# Mutating a nanobody against an ABM domain-containing protein

Target, an ABM domain-containing protein: MAKAYLQITLKINAPEREAATKVYTAYKEPFLSGISGAVSKELLVRDEDVQVLHGFTSEADAKAYLESDLFTNDVVVGLKDLLQAEPEIRIYSTF

Starting nanobody (VHH): QVQLVETGGGLVQAGGSLRLSCAASGRTSSIFNVAWFRQAPGTEREFVALIRPFRLTKYADSVKGRFVISRDNDKNMAYLQMNSLKSEDTAIYYCGASENPGARYQVLQERYDYWGQGTQVTVSS

Computed backbone of the complex, before any changes:
């Protein structure tokens, strides 16, 4: 039951899509099992970009994730060379 | 193996604005975090602002709403836009860079591997 969502939108060209998907897959379970307040994680795909949609029990938990070792040491490092532009990061509360 | 050079310091009247620049050269692809610290005479160096990958930022409470940190990855530049300057902002401003992607404790100067020479900012009343 998510009360907040973290959207990370990534510009990734076709040749890099498989590598980016492996990063997502590698860290989905560590996110769900190890990150406080994590309730869901999904990879949304379209031709122009991809988005990792993270559900959290609170907005504070979403913000804390962005400072976590999983995000900074694993996700950011794994994606650094695959991106065509700086990602867009947005946090929303549910209504 | 990374060199940092700060520019843009100077004398400015209270209420004014100034933009500091930090130019990085060398093995800049290894840099994750960039920060500004400042030091007034007789004080310890204090955290001002940092920018992480994905344009994530953090600010000291004393400068929130007045200062904006940014970076231009294509030019290996980081910037500190300082608005609504006050006399207490007078200090030598240092640019620091870290090869460690971690965010925790990055408000501490010990977490930065490289430093520039500093640039003086003086705010007159």
């Amino acid at each position: 039951m998510a009360k907040a969502y973290l959207q990370i939108t990534l510009k990734i060209n076709a040749p890099e899509r498989e590598a980016a998907t492996k990063v997502y897959t590698a860290y989905k379970e560590p996110f769900l099992s190890g990150i406080s307040g994590a309730v869901s994680k999904e990879l949304l795909v379209r031709d122009e970009d991809v988005q990792v949609l993270h559900g959290f029990t609170s907005e504070a938990d979403a913000k804390a994730y962005l400072e976590s070792d999983l995000f900074t040491n694993d996700v950011v490092v794994g994606l650094k060379d695959l991106l065509q532009a700086e990602p867009e990061i947005r946090i929303y509360s549910t209504f | 193996q990374v060199q940092l050079v700060e520019t843009g310091g100077g004398l400015v009247q209270a209420g004014g604005s100034l933009r500091l620049s930090c130019a990085a050269s060398g093995r800049t692809s290894s840099i994750f975090n960039v920060a500004w610290f400042r030091q007034a005479p007789g004080t310890e160096r204090e955290f001002v602002a940092l920018i992480r990958p994905f344009r994530l930022t953090k600010y000291a409470d004393s400068v929130k709403g007045r200062f904006v940190i940014s970076r231009d990855n294509d030019k290996n530049m980081a910037y500190l836009q300082m608005n609504s300057l006050k006399s207490e902002d007078t200090a030598i401003y240092y640019c620091g860079a870290s090869e460690n992607p971690g965010a925790r404790y990055q408000v501490l100067q010990e977490r930065y591997d490289y430093w520039g020479q500093g640039t003086q900012v003086t705010v007159s009343s």

The site spans the target's helical stretch from L66 to K80, strand residues I8, L10 and I89, and loop residues including L83, E86 and P87. Both chains are numbered sequentially, without an antibody scheme, and every mutation is in the nanobody.

All structures and binding effects here come from computation, not from experiment. The starting design, our first running best, has no reliable placement on the target.

## S29P and F54W

Q: Is the S29P/F54W mutant predicted to bind more tightly than the running best?

A: Yes, far more tightly, and it becomes the running best. A pose emerges: W54 in CDR2 lies against target F71, V76, L79, L83, P87 and I89, with a backbone hydrogen bond to target E86. P29 in CDR1 only grazes target K80. Tryptophan's broad ring plausibly suits this hydrophobic patch, though proline may help by stiffening its loop.

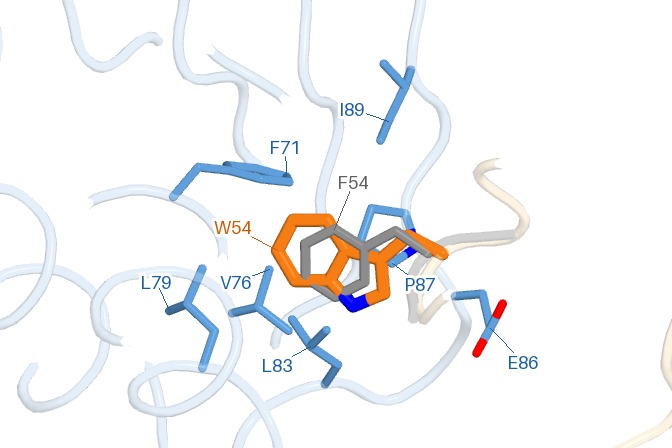
F54W, old side chain gray and new orange, with target residues including F71, V76 and I89 in blue. Throughout, dashed lines are the polar contacts of just the one model drawn; the text goes by what most predictions agree on, which may be fewer bonds.

## W54V and R55K

Q: Do W54V and R55K damage the modelled interface?

A: Yes, binding likely suffers badly. No dependable pose remains. Valine offers much less surface than W54, and lysine may not reproduce the salt bridge from neighbouring R55 to target E86, despite keeping the charge.

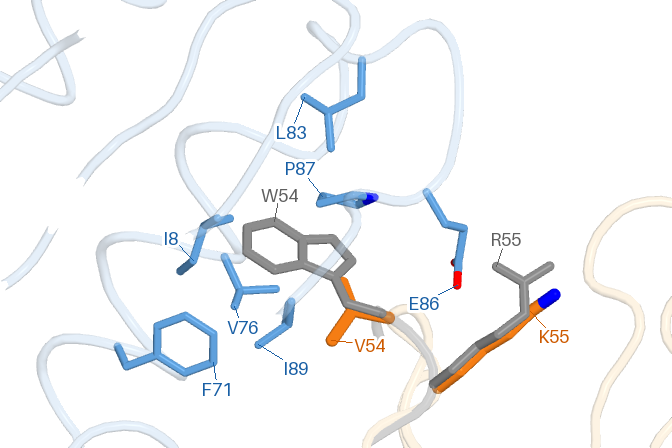
W54V and R55K overlaid on the earlier pose, near target F71, V76 and E86.

## L56F and P101V

Q: Is L56F with P101V predicted to improve on the running best?

A: No, it is a large step backward. L56 in CDR2 rests on target F71 and I89, and P101 in CDR3 on target V77. Both replacements are hydrophobic, yet the pose becomes uncertain, suggesting that shape matters too.

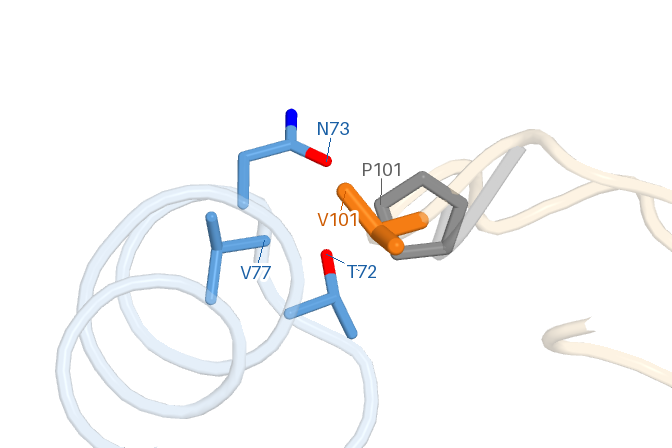
P101V overlaid on the earlier pose, near target T72, N73 and V77.

## F32W and P53F

Q: Are F32W and P53F harmful or helpful?

A: Very harmful, the prediction says. F32 in CDR1 skims target V77 and K80, while P53 in CDR2 sits against target V76. The mutant has no convincing placement, perhaps because the larger rings crowd the helix.

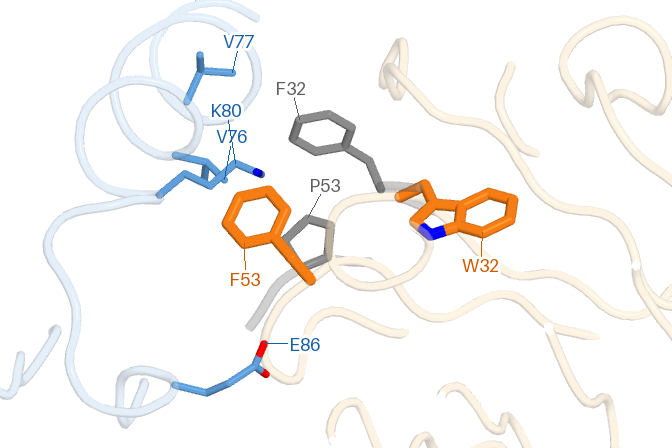
F32W and P53F overlaid on the earlier pose, near target V76, V77 and K80.

## L56I and P101L

Q: What do L56I and P101L do to binding?

A: They sharply impair predicted binding, leaving the pose unresolved. Isoleucine branches closer to the backbone than leucine and may fit target F71 and I89 differently. Leucine at 101 removes the proline ring that may shape CDR3 against target V77.

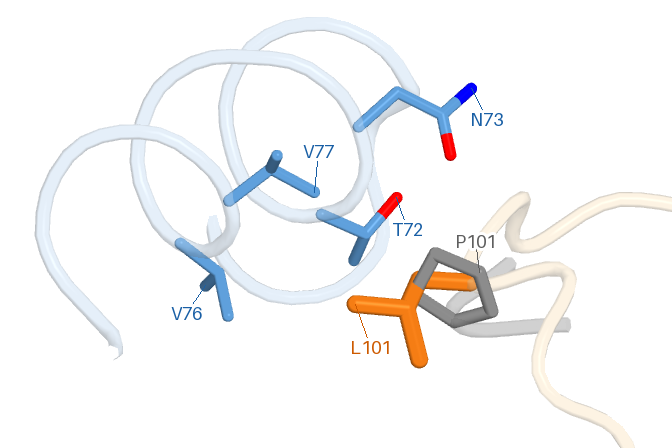
P101L beside target T72, N73, V76 and V77.

## F32Y and R55D

Q: What should we expect of F32Y and R55D for target engagement?

A: Probably much weaker engagement. No pose is trustworthy. Tyrosine adds only a hydroxyl near target V77 and K80, whereas aspartate puts a negative charge where R55 pairs with target E86. Repulsion is a reasonable suspect.

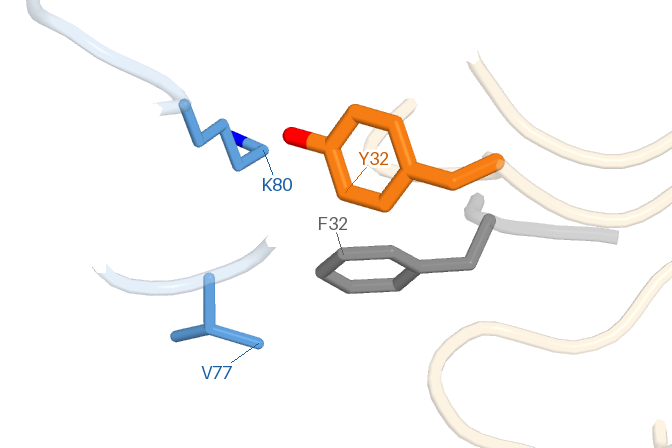
F32Y overlaid on the earlier pose, near target V77 and K80.

## F32D and P101Y

Q: Is the F32D/P101Y mutant expected to bind more tightly than the running best?

A: No, far less tightly, with no settled pose. Both original residues meet target V77. Aspartate is a poor partner for that nonpolar side chain, and tyrosine may be too bulky to replace proline.

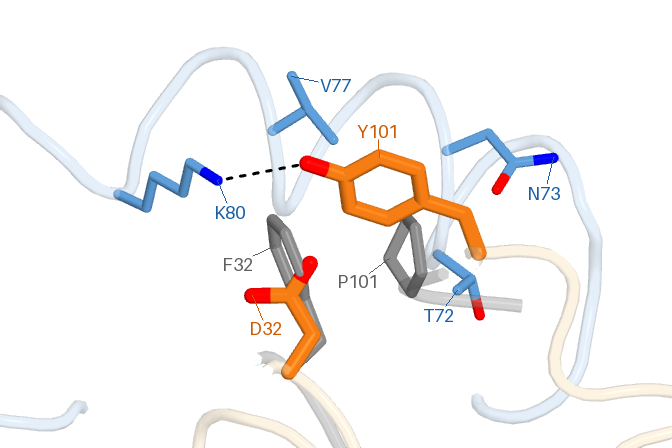
P101Y and F32D beside target T72, N73, V77 and K80.

## F32L and R52T

Q: Do F32L and R52T hurt the predicted interface?

A: Yes, severely, and the placement becomes unreliable. R52 in CDR2 hydrogen-bonds to the backbone of target L66, which threonine is probably too short to reach. Leucine also removes the aromatic ring near target V77 and K80.

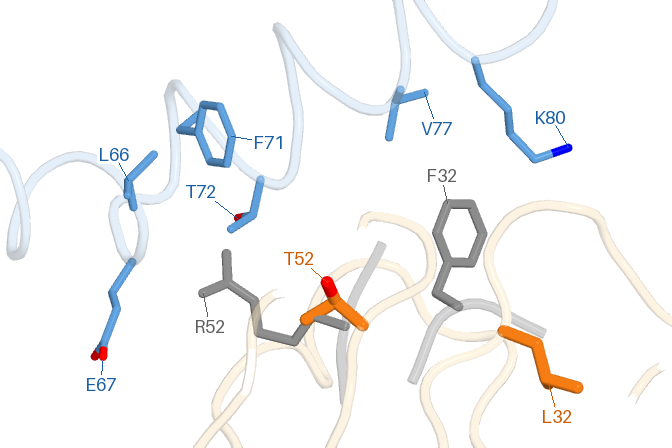
R52T and F32L overlaid on the earlier pose, near target L66, V77 and K80.

## R52E and W54L

Q: Does the model favor R52E with W54L over the running best?

A: No, it falls far behind and lacks a credible pose. Glutamate cannot donate arginine's hydrogen bond to target L66, and leucine would cover less of the patch around target F71 and V76. Either loss could suffice.

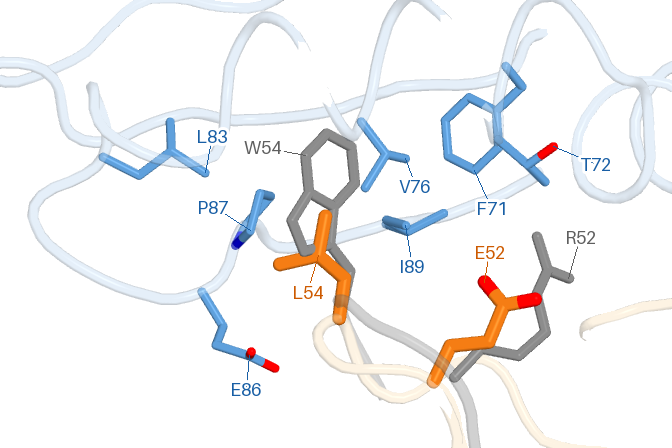
W54L and R52E overlaid on the earlier pose, near target F71, V76 and I89.

## F32Y and R104K

Q: Are F32Y and R104K harmful or helpful?

A: Helpful, by prediction, and this mutant becomes the running best. Y32 settles against target V77 and K80, which F32 only skimmed. In CDR3, R104's salt bridge to target D69 gives way to K104 brushing target E67, so that bridge appears dispensable. Tyrosine's closer fit may explain the gain, and it casts further suspicion on R55D in the earlier pairing, though neither mutation here is tested alone.

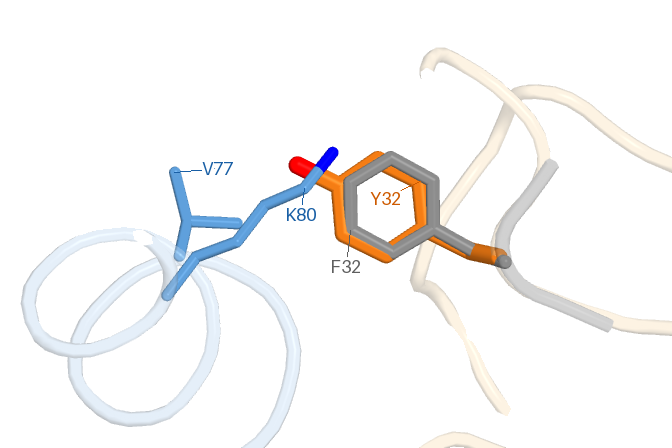
F32Y beside target V77 and K80.

## G102E and A103V

Q: How do G102E and A103V affect binding?

A: Predicted binding is greatly impaired, and the pose is in doubt. In CDR3, G102 lightly touches target T72 and N73, and A103 nestles against target E67. Larger side chains may not fit, and glutamate brings negative charge toward an already acidic region.

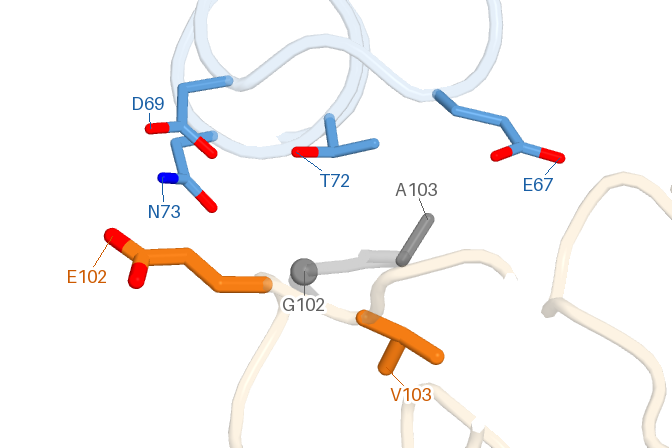
G102E and A103V overlaid on the earlier pose, near target E67, D69, T72 and N73.

## W54F and P101V

Q: What follows for target engagement from W54F and P101V?

A: Probably a steep decline, with no reliable pose. In the running best, W54 also reaches target I8, and P101 lies against target N73 as well as V77. This mutant both shrinks the aromatic ring and removes proline's backbone constraint.

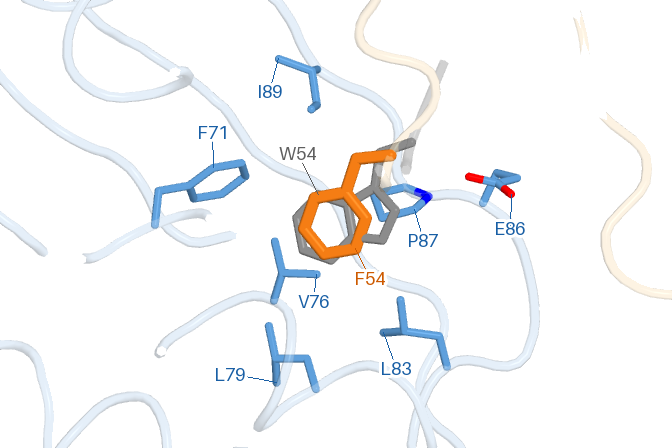
W54F beside target residues including F71, V76, L79 and I89.

## R52V and G102V

Q: Should the R52V/G102V mutant bind more tightly than the running best?

A: No, far less tightly, according to the model, which cannot place it confidently. Valine's side chain cannot hydrogen-bond to target L66. At 102, it adds bulk near target T72 and N73 and may restrict a turn that glycine allows.

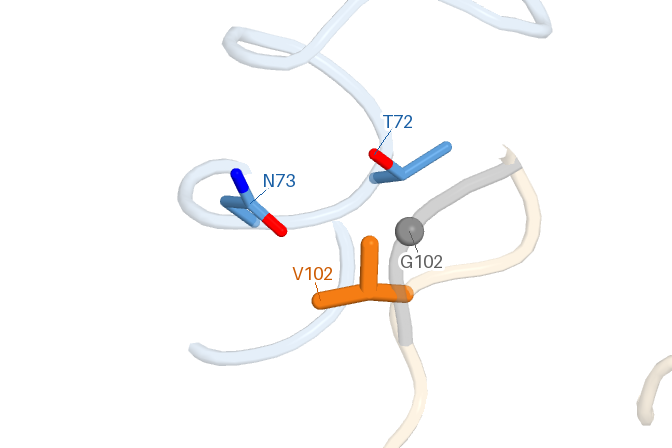
G102V beside target T72 and N73.

## P53A and R55Q

Q: Do P53A and R55Q damage the interface?

A: Yes, binding likely suffers, although a pose survives. A53 only grazes target V76, where proline fitted snugly. Neutral Q55 gives up arginine's packing and salt bridge with target E86, keeping just a glancing contact. Both losses may contribute.

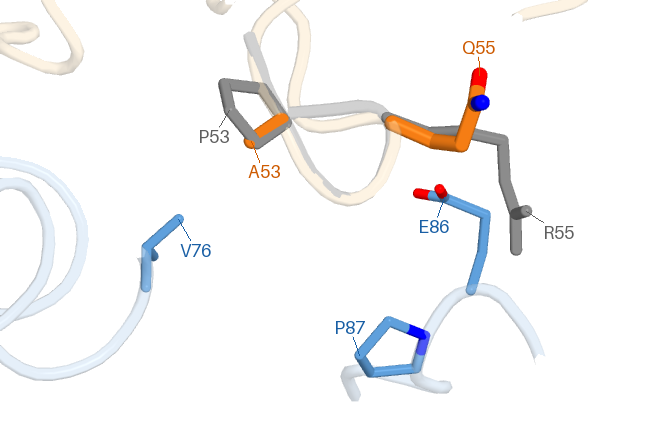
R55Q and P53A beside target V76, E86 and P87.

## P29S and W54F

Q: Is reverting with P29S and W54F a predicted improvement on the running best?

A: No, a step backward. S29 keeps P29's backbone hydrogen bond to target K80. F54 retains most of tryptophan's partners and gains a backbone hydrogen bond to target E86, but loses target L79. Elsewhere, P101 stops packing against target N73. Reduced coverage may explain the decline. Since F54 supports a pose here, P101V looks the likelier problem in their earlier pairing.

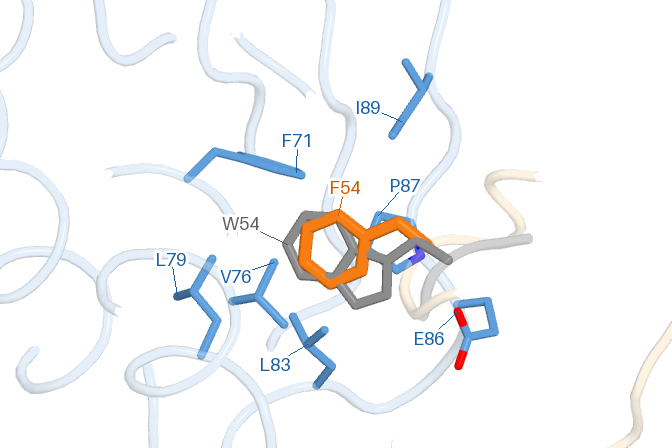
W54F with target residues including F71, L79 and E86.

## P101H and A103Y

Q: Are P101H and A103Y harmful or helpful?

A: Apparently very harmful to modelled binding. Large rings replace compact residues facing target N73, V77 and E67, and no clear pose remains. Every mutant replacing P101 shares that fate, though each carries another mutation.

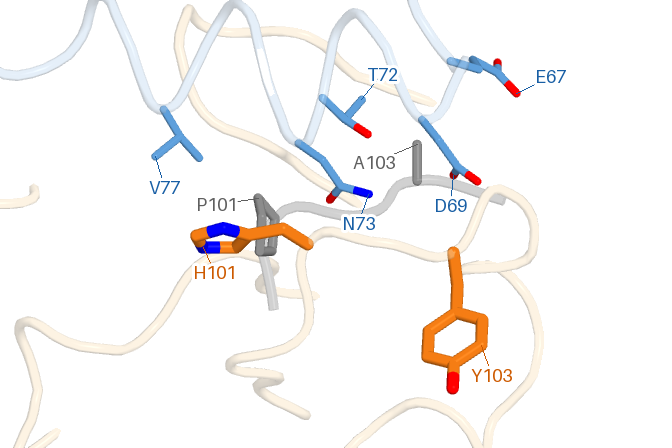
P101H and A103Y beside target E67, D69, T72, N73 and V77.

## Y32I and R52L

Q: What do Y32I and R52L do to binding?

A: They strongly impair it in the prediction, and the placement is uncertain. Isoleucine lacks tyrosine's flat face for target V77 and K80. Leucine, like the other replacements for R52, probably cannot supply the hydrogen bond to target L66.

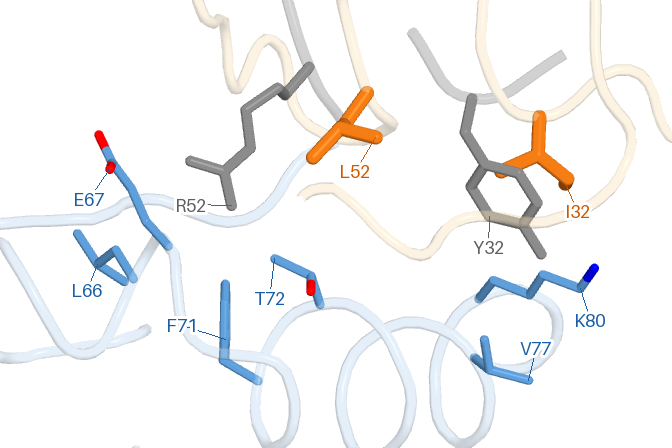
R52L and Y32I beside target residues including L66, V77 and K80.

## K58R and A103Y

Q: What consequence should K58R and A103Y have for target engagement?

A: Probably much weaker engagement, though a pose persists. K58 in CDR2 forms a salt bridge with target E67, whereas R58 makes no lasting target contact despite its charge. Y103 keeps alanine's contact with target E67 and adds target T72, so tyrosine can be accommodated. The lost bridge may matter, or tyrosine may disturb it.

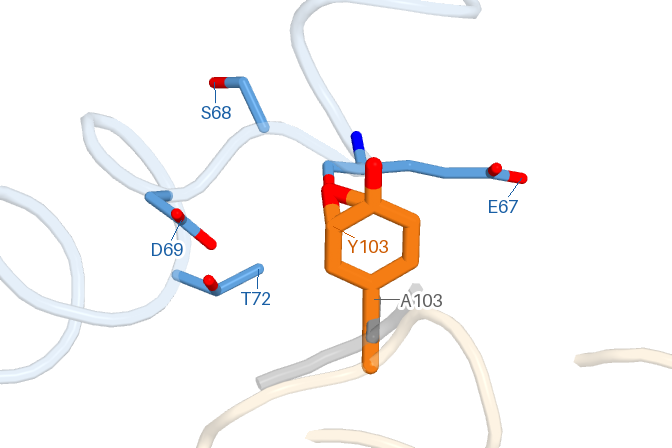
A103Y beside target E67, S68, D69 and T72.

## Y105G and Q106M

Q: Is the Y105G/Q106M mutant predicted to bind more tightly than the running best?

A: Yes, more tightly, and it becomes the running best. Neither CDR3 position touches the target consistently, before or after, so contacts do not explain the gain. An effect on loop shape is possible.

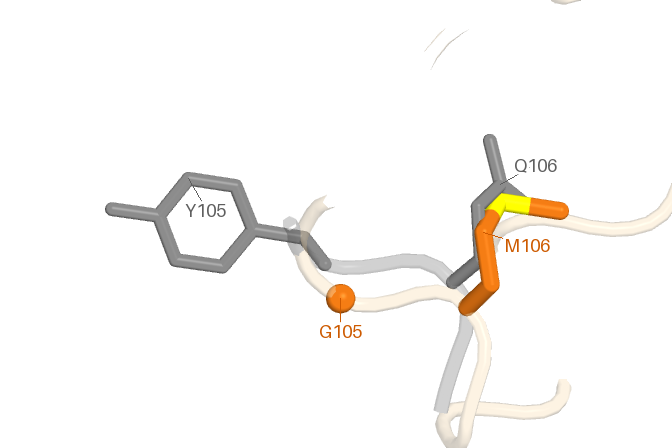
Y105G and Q106M, with no target residue near enough to draw.

## The final design

The overall best carries S29P, F32Y, F54W, R104K, Y105G and Q106M. Its predicted binding far exceeds the starting design's, with moderate confidence in the interface.

Final sequence: QVQLVETGGGLVQAGGSLRLSCAASGRTPSIYNVAWFRQAPGTEREFVALIRPWRLTKYADSVKGRFVISRDNDKNMAYLQMNSLKSEDTAIYYCGASENPGAKGMVLQERYDYWGQGTQVTVSS

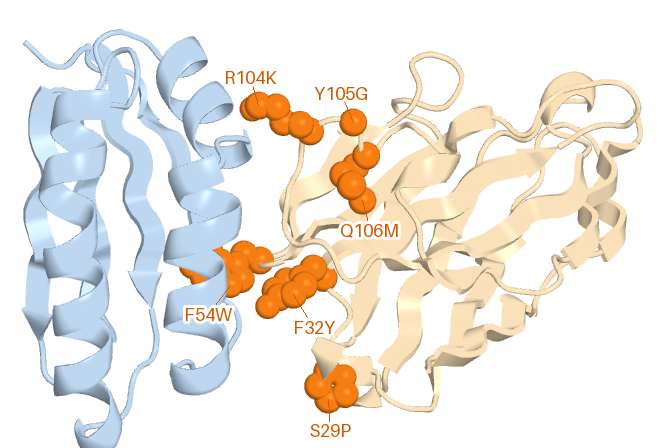
The whole final complex, target pale blue and nanobody pale orange, with side chains that differ from the start as orange spheres.

## What this target wants

The predictions favor a large aromatic side chain at nanobody position 54, with tryptophan covering target I8, F71, V76, L79, L83, P87 and I89. Around it, nanobody L56 meets target F71 and I89, P53 meets target V76, and Y32 lies along target V77 and K80. In CDR3, they favor compact P101, G102 and A103 beside the target's helical stretch.

Polar contacts frame this core. Nanobody R55 pairs with target E86, K58 pairs with target E67, and R52 hydrogen-bonds to the backbone of target L66. Nanobody P29 adds a backbone hydrogen bond to target K80, and the nanobody's own framework N73 hydrogen-bonds to target E86.

Because mutations come in pairs, these preferences are inferences. The predictions argue against shrinking W54, replacing the prolines at 53 and 101, enlarging 102 or 103, and putting acidic or short side chains at 52 or 55. Even conservative swaps at 55, 56 and 58 appear only in poorer mutants, so preserve shape and reach as well as charge and hydrophobicity.